A serine at the start of a helix, offering its hydroxyl beside a broad patch of valines, isoleucines and prolines, is the landmark of this site on a DUF732 domain-containing protein from Mycobacteriaceae. Every structure and every effect on binding described here is computed, not measured.

Target sequence: MTRVFATLALLIGAAITTAPTADADQDSYLKRIEPKMAFLTRTQILTEGQKVCQLIRSGHSSSDAIPMVVEDLNMSVPSAVDLIIAAVVELGC

The starting design, an 88-residue minibinder: MKIKVKILSKTKDKLSVEIKIDGVILEFSYDAKRPEYSNGELKSKNDGNRFLGLIYMENGKLEQSVPPEYEDMVEENILPLLEEFINQ

This is the structural model for those sequences.
């Protein structure tokens, strides 16, 4: 909090002018979806969200990711939808 | 509050609907590429096409995952149109 006001723009560690940090987006994504995903590791959840974004950035609708997520993580359609929404909203795709 | 619904396009495989609510312009888009995963996307058109949620098929029933402020609108205006479209 205070680091932003203390002008992290002055190059304290992670300079504000650097490229957008994936860590902040990943943290928001994990905070949103991890409580809903029993029996999955953090790595599985993060990797799948990144795959969702890769699919979308390649020109597919977010809804096209449903069969991929269902198949990759062996989860229900409603759970896959929750993960996809979290990925789109939090990872910025 | 006035809700205006307009079908933008309707083909064999695709349905696109515009919804106007007091200056908010939404678009619902559905594509039947995979009938077992029949699904659609709701976006805010006048907010940079910002993603709002999904409408999807589970066990033969249409379900929605959209912000709470749009749940009634979707149930009353979009789901009936989509069911009619899917069953044509």
């Amino acid at each position: 909090m205070t680091r932003v006001f203390a002008t992290l723009a002055l190059l304290i560690g992670a300079a504000i002018t650097t490229a957008p940090t994936a860590d902040a987006d990943q943290d928001s994504y994990l905070k949103r979806i991890e409580p809903k995903m029993a029996f999955l590791t953090r790595t599985q959840i993060l990797t799948e969200g990144q795959k969702v974004c890769q699919l979308i950035r390649s020109g597919h609708s977010s809804s096209d990711a449903i069969p991929m997520v269902v198949e990759d993580l062996n989860m229900s359609v409603p759970s896959a939808v929750d993960l996809i929404i979290a990925a789109v909203v939090e990872l910025g795709c | 509050m006035k809700i205006k619904v307009k079908i933008l396009s309707k083909t064999k495989d695709k349905l696109s609907v515009e919804i106007k609510i007091d200056g908010v312009i939404l678009e619902f888009s559905y594509d039947a590429k995979r009938p077992e995963y029949s699904n659609g996307e709701l976006k805010s058109k006048n907010d940079g096409n910002r993603f709002l949620g999904l409408i999807y098929m589970e066990n033969g029933k249409l379900e929605q995952s959209v912000p709470p402020e749009y749940e009634d609108m979707v149930e009353e205006n979009i789901l009936p149109l989509l069911e009619e479209f899917i069953n044509q």

That serine is target S63, and binder N39, on strand 4, hydrogen-bonds to it, while binder E41 bonds to the neighbouring target S62. Strand 5 lays F51, L54, Y56 and E58 along the target's nonpolar surface, from V89 and V88 through I85 and V81 to P78 and V77. From a binder loop, Y37 rests against target I66, P67 and V77, and K33 forms a salt bridge with target D64.

The first step, N39->L, leaves predicted binding about the same. The asparagine touches target S63 and I66, whereas the leucine, which has no side-chain hydrogen bond to offer, lies against target S62, V81 and I85. The whole binder sits differently, so this says little about how leucine fits the original arrangement. The start remains the running best.

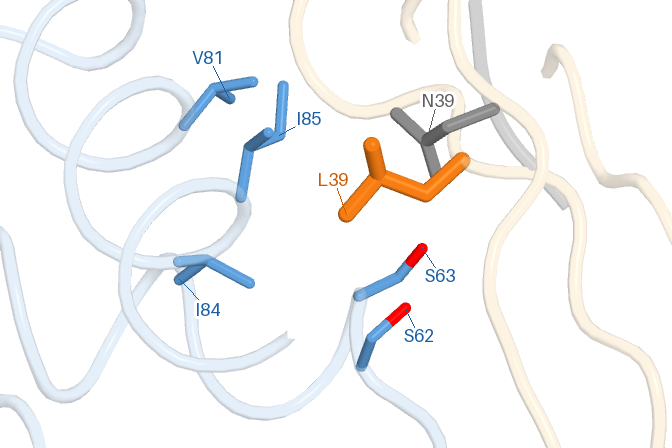
N39->L near target S62, S63, V81 and I85, with the old binder laid onto the new pose, the old side chain gray, the new one orange and target residues blue. In every panel, a dashed line is a polar contact in that particular model; the discussion ignores those that don't recur across predictions.

With N39->K + L54->F, predicted binding is far weaker. Both original side chains touch target S63, and binder L54 also covers target V81 and I85. The variant cannot be placed reliably on the target. Two larger residues may crowd the middle of the interface, but this step cannot divide the blame.

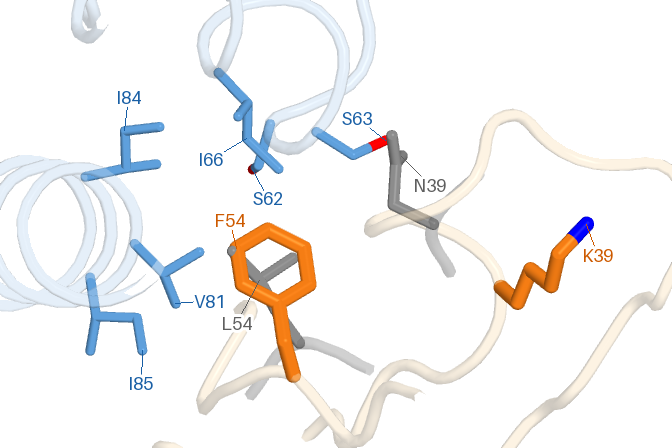
N39->K + L54->F, with target S62, S63, I66, V81, I84 and I85.

E58->D gives a better predicted binder and becomes the running best. This strand 5 position leans on target P78 both before and after, keeping its charge while losing a methylene. A shorter acid may sit more comfortably beside the proline ring, though the contacts show no clear cause.

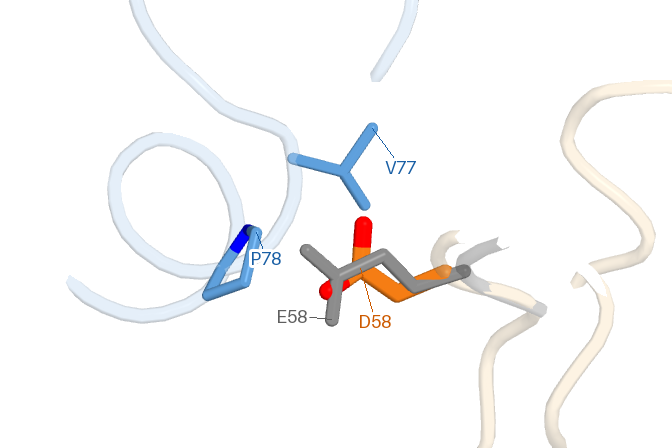
E58->D beside target V77 and P78.

Next door, M57->Y is predicted to be harmful, and the methionine stays. Either side chain only grazes target V77. Since neighbours along a strand point to opposite faces, position 57 probably faces the binder's own interior, where a rigid ring may fit less well than a flexible nonpolar chain.

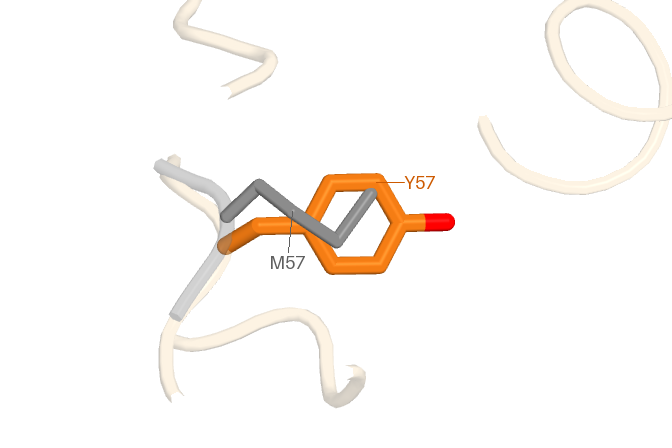
M57->Y, with no target residue near enough to be drawn.

The L54->Y variant is predicted to bind far more weakly. Leucine sits centrally on strand 5, among target S63, V81 and I85, and with tyrosine there no dependable complex emerges. I suspect the ring is too large for the space, and its hydroxyl would be costly to bury against mostly nonpolar partners.

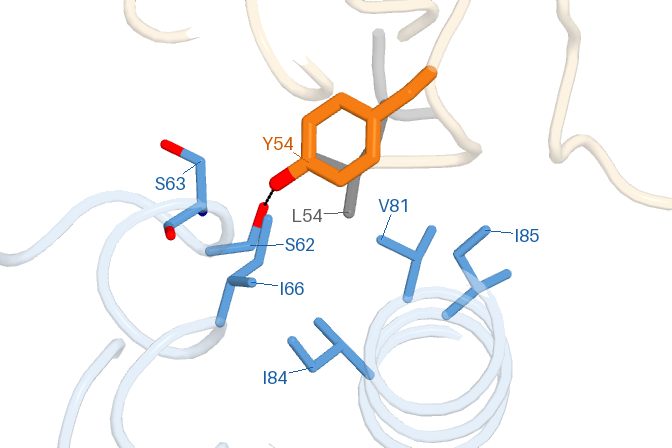
L54->Y among target S62, S63, I66, V81, I84 and I85.

Back on strand 4, N39->I makes a much poorer predicted binder. Isoleucine touches target S63 and I66, just as asparagine does in the running best. Elsewhere, binder L54 loses touch with target S63, and binder R34 gains a salt bridge to target D64. Branching right next to the backbone may keep the sheet from settling against the target helix.

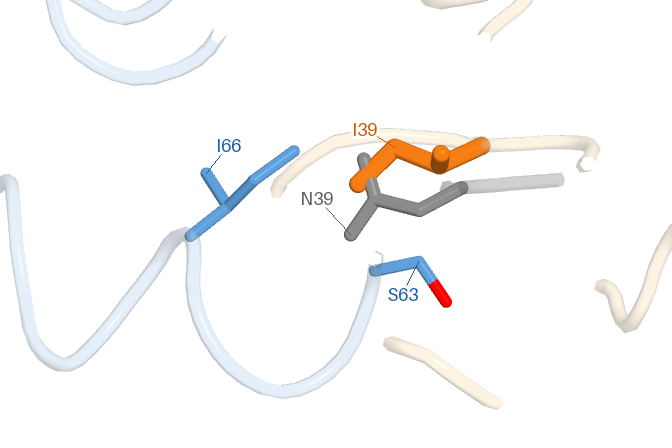
N39->I next to target S63 and I66.

R34->M is predicted to be harmless, but brings no gain and is not carried forward. The arginine, in a binder loop, lies against target P67, while the methionine finds no lasting partner. That contact at the rim appears to contribute little in this design.

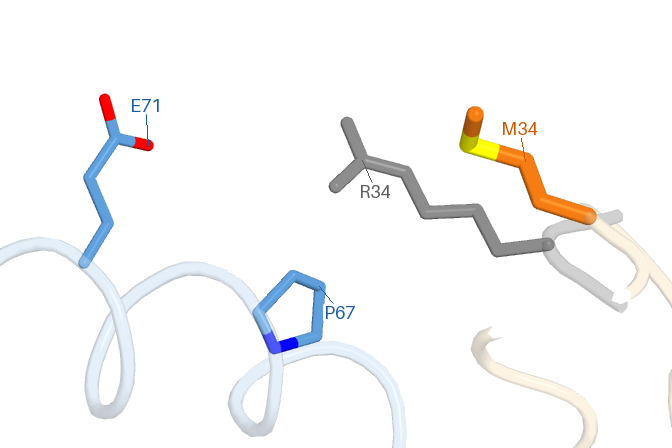
R34->M, with target P67 and E71.

Predicted binding becomes far stronger with F85->I, which joins D58 in the running best. This position is on the binder's helix 1, and neither side chain has a steady contact with the target. Yet the interface changes: binder Y37 gains a hydrogen bond to target E71, binder N39 gains one to the backbone of target S63, and binder L54 reaches target I84. A plausible reading is that the smaller residue repacks the binder's core and lets the sheet seat better.

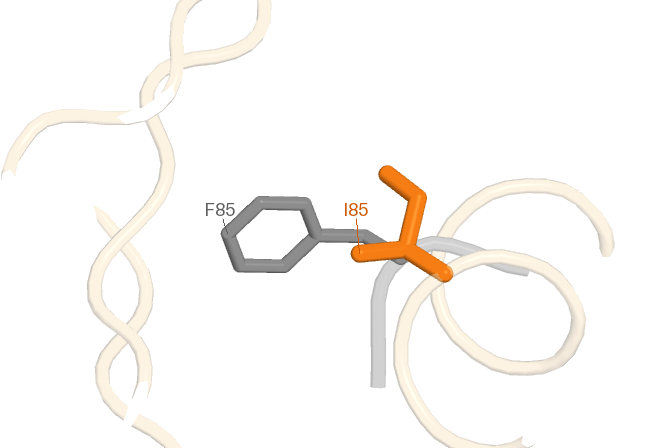
F85->I in the binder, with no target residue close enough to show.

The pair N39->P + S65->Y is predicted to be very harmful. Binder N39 now bonds to both the side chain and backbone of target S63, while binder S65, on strand 6, only brushes target V81 and I85. The variant has no trustworthy docked arrangement. Proline could distort the strand, and tyrosine could add unwelcome bulk; either might be responsible.

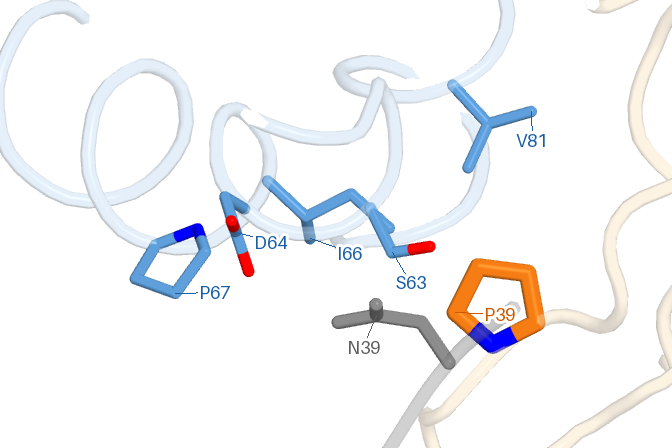
N39->P, with target S63, D64, I66, P67 and V81.

D47->S + L54->F also leaves predicted binding much weaker. Binder loop position 47 has no stable contact in either form. The phenylalanine keeps leucine's partners V81, I84 and I85 on the target but trades S63 for S62. Binder Y37 loses its bond to target E71 and meets target V77, and binder E41 presses against target S62. The ring seems to shift the interface, in line with the other aromatic variants at 54, although the loop replacement may contribute.

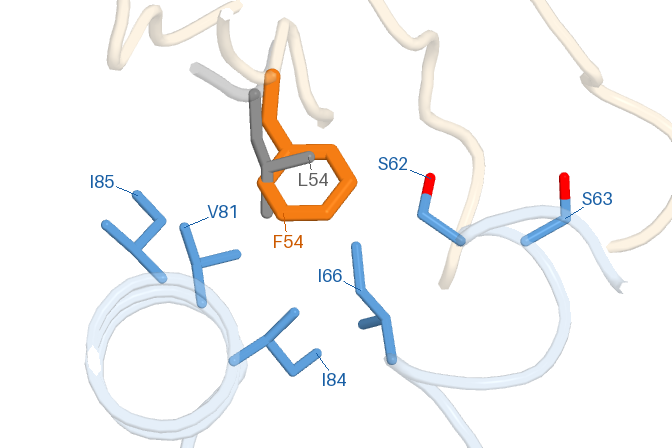
L54->F amid target S62, S63, I66, V81, I84 and I85.

With E41->Y, the design is predicted to bind more weakly. The glutamate on strand 4 accepts hydrogen bonds from the backbone and hydroxyl of target S62, a good use of a carboxylate at the start of a helix, where amide groups lie exposed. Tyrosine merely rests on target S61, and binder L54 slips off target S63. The lost polar bonds are the likely cost.

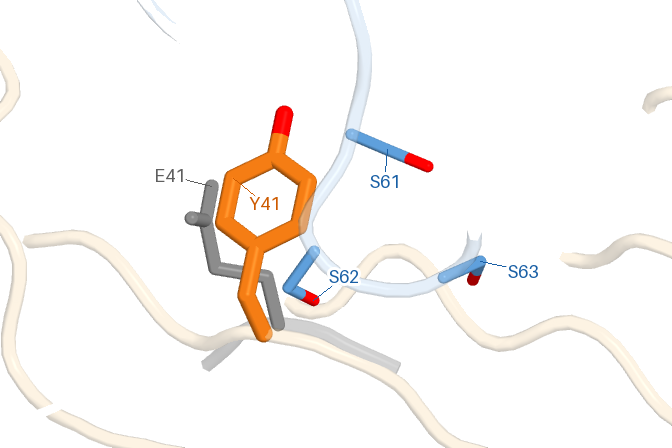
E41->Y beside target S61, S62 and S63.

F51->W yields a far poorer predicted binder. On strand 5, tryptophan keeps phenylalanine's contacts with target I85 and V88 and adds packing and a hydrogen bond at target S62. Binder R34 also picks up target P67 and E71. However, binder Y37 loses its bond to target E71, and binder N39 its bond to the backbone of target S63. The larger ring may win its new contacts by disturbing the overall fit.

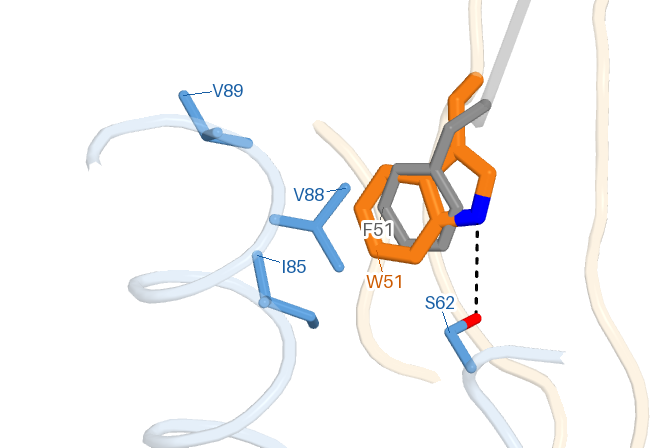
F51->W, with target S62, I85, V88 and V89.

Predicted binding is much weaker after G40->N. This strand 4 position hardly meets target S63 in either form, but binder Y37 and L54 lose their respective contacts with target E71 and I84. The effect looks indirect: the strand may need glycine's flexibility, or have no room for a side chain here.

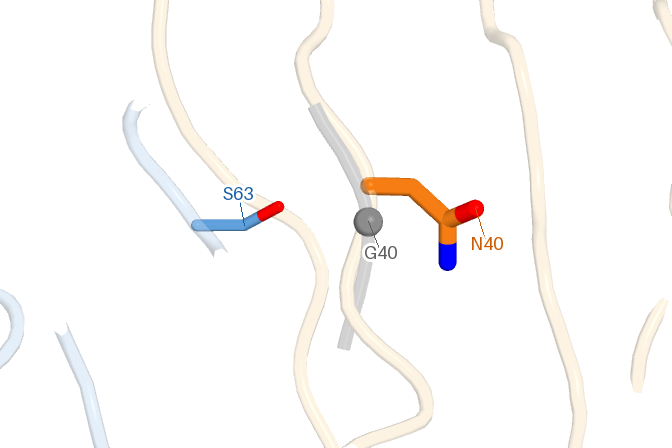
G40->N near target S63.

M57->K is predicted to be severely harmful. Methionine makes only a glancing contact with target V77, yet the lysine variant finds no convincing position on the target. Together with the tyrosine result, this suggests that M57 supports the binder's fold, in a place where a charge is tolerated even less than a ring.

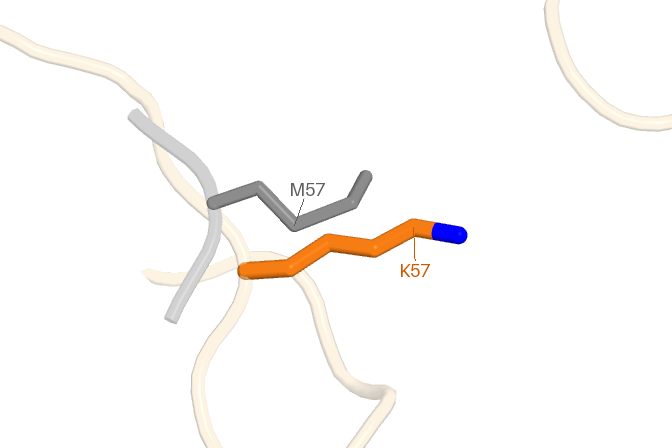
M57->K, with the variant laid onto the earlier design's pose and no target residue near enough to be drawn.

The N39->T variant is predicted to bind much more weakly. Threonine still touches target I66 but loses asparagine's hydrogen bonds and packing at target S63. The contacts from binder Y37 to target E71 and from binder L54 to target I84 go too. Threonine branches next to the backbone as isoleucine does, so shape may matter as much as the missing bonds.

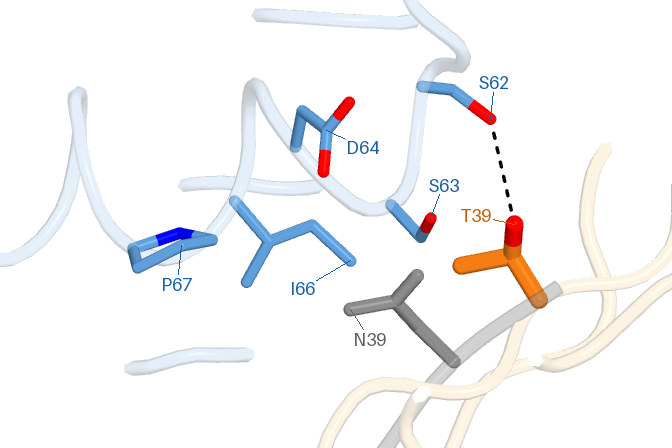
N39->T, with target S62, S63, D64, I66 and P67.

S29->D + N39->A is predicted to bind more tightly, and both replacements are kept. Binder position 29, on strand 3, has no steady target contact before or after, and alanine only skims target S63 and I66, giving up asparagine's hydrogen bonds. Binder R34 now lies on target P67 and forms a salt bridge with target E71. Against that, binder Y37 loses target E71, binder L54 loses target I84, and binder D31 comes close to the like charge of target D64. A small residue at 39 may let the surfaces settle differently, but neither replacement can be credited alone.

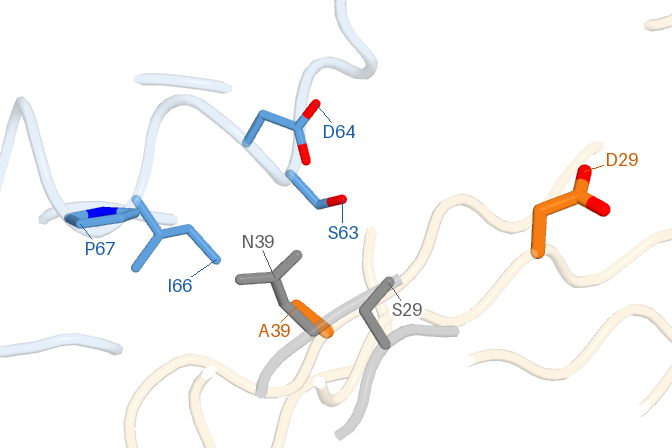
S29->D + N39->A, with target S63, D64, I66 and P67.

This design, carrying S29->D + N39->A + E58->D + F85->I, is the best of the series and a far better predicted binder than the start.

Its sequence: MKIKVKILSKTKDKLSVEIKIDGVILEFDYDAKRPEYSAGELKSKNDGNRFLGLIYMDNGKLEQSVPPEYEDMVEENILPLLEEIINQ

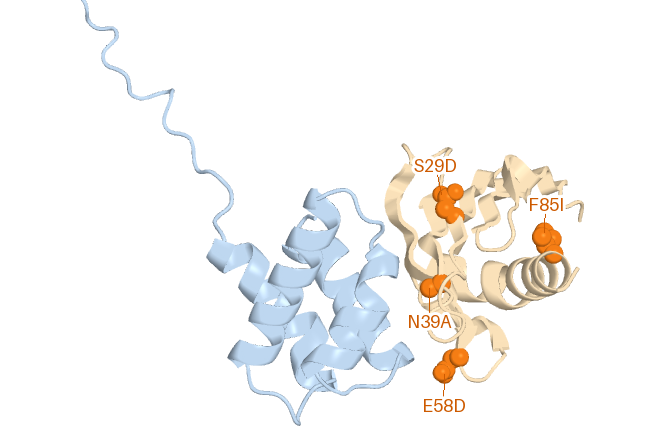
The whole final complex, with the target pale blue, the binder pale orange and the side chains that differ from the start as orange spheres.

What the predictions favor against this target is a closely fitted nonpolar face with polar contacts at its edges. Binder F51 covers target I85, V88 and V89; binder L54 covers target S63, V81 and I85; binder Y56 covers target V77, P78 and V81; and binder Y37 covers target I66, P67, V70 and V77. The two tyrosines are never varied, so their case rests on contacts alone. More bulk is disfavored in the variants tried, with phenylalanine preferred to tryptophan at 51 and leucine to an aromatic ring at 54. At the edges, the models favor glutamate at binder 41 for hydrogen bonds to target S61 and S62, and aspartate at binder 58 beside target P78. Binder R34 pairs with target E71, though it is dispensable in an earlier design.

Opposite target S63, binder position 39 does well as asparagine or, alongside D29, as alanine, so its hydrogen bonds appear optional. Leucine is tolerated with a changed pose, isoleucine and threonine are best avoided, and lysine and proline are suspect from their paired replacements. Behind the interface, the predictions favor keeping the binder's G40 and M57 and placing isoleucine at its position 85, where a residue with no steady target contact gives the largest predicted gain of any step.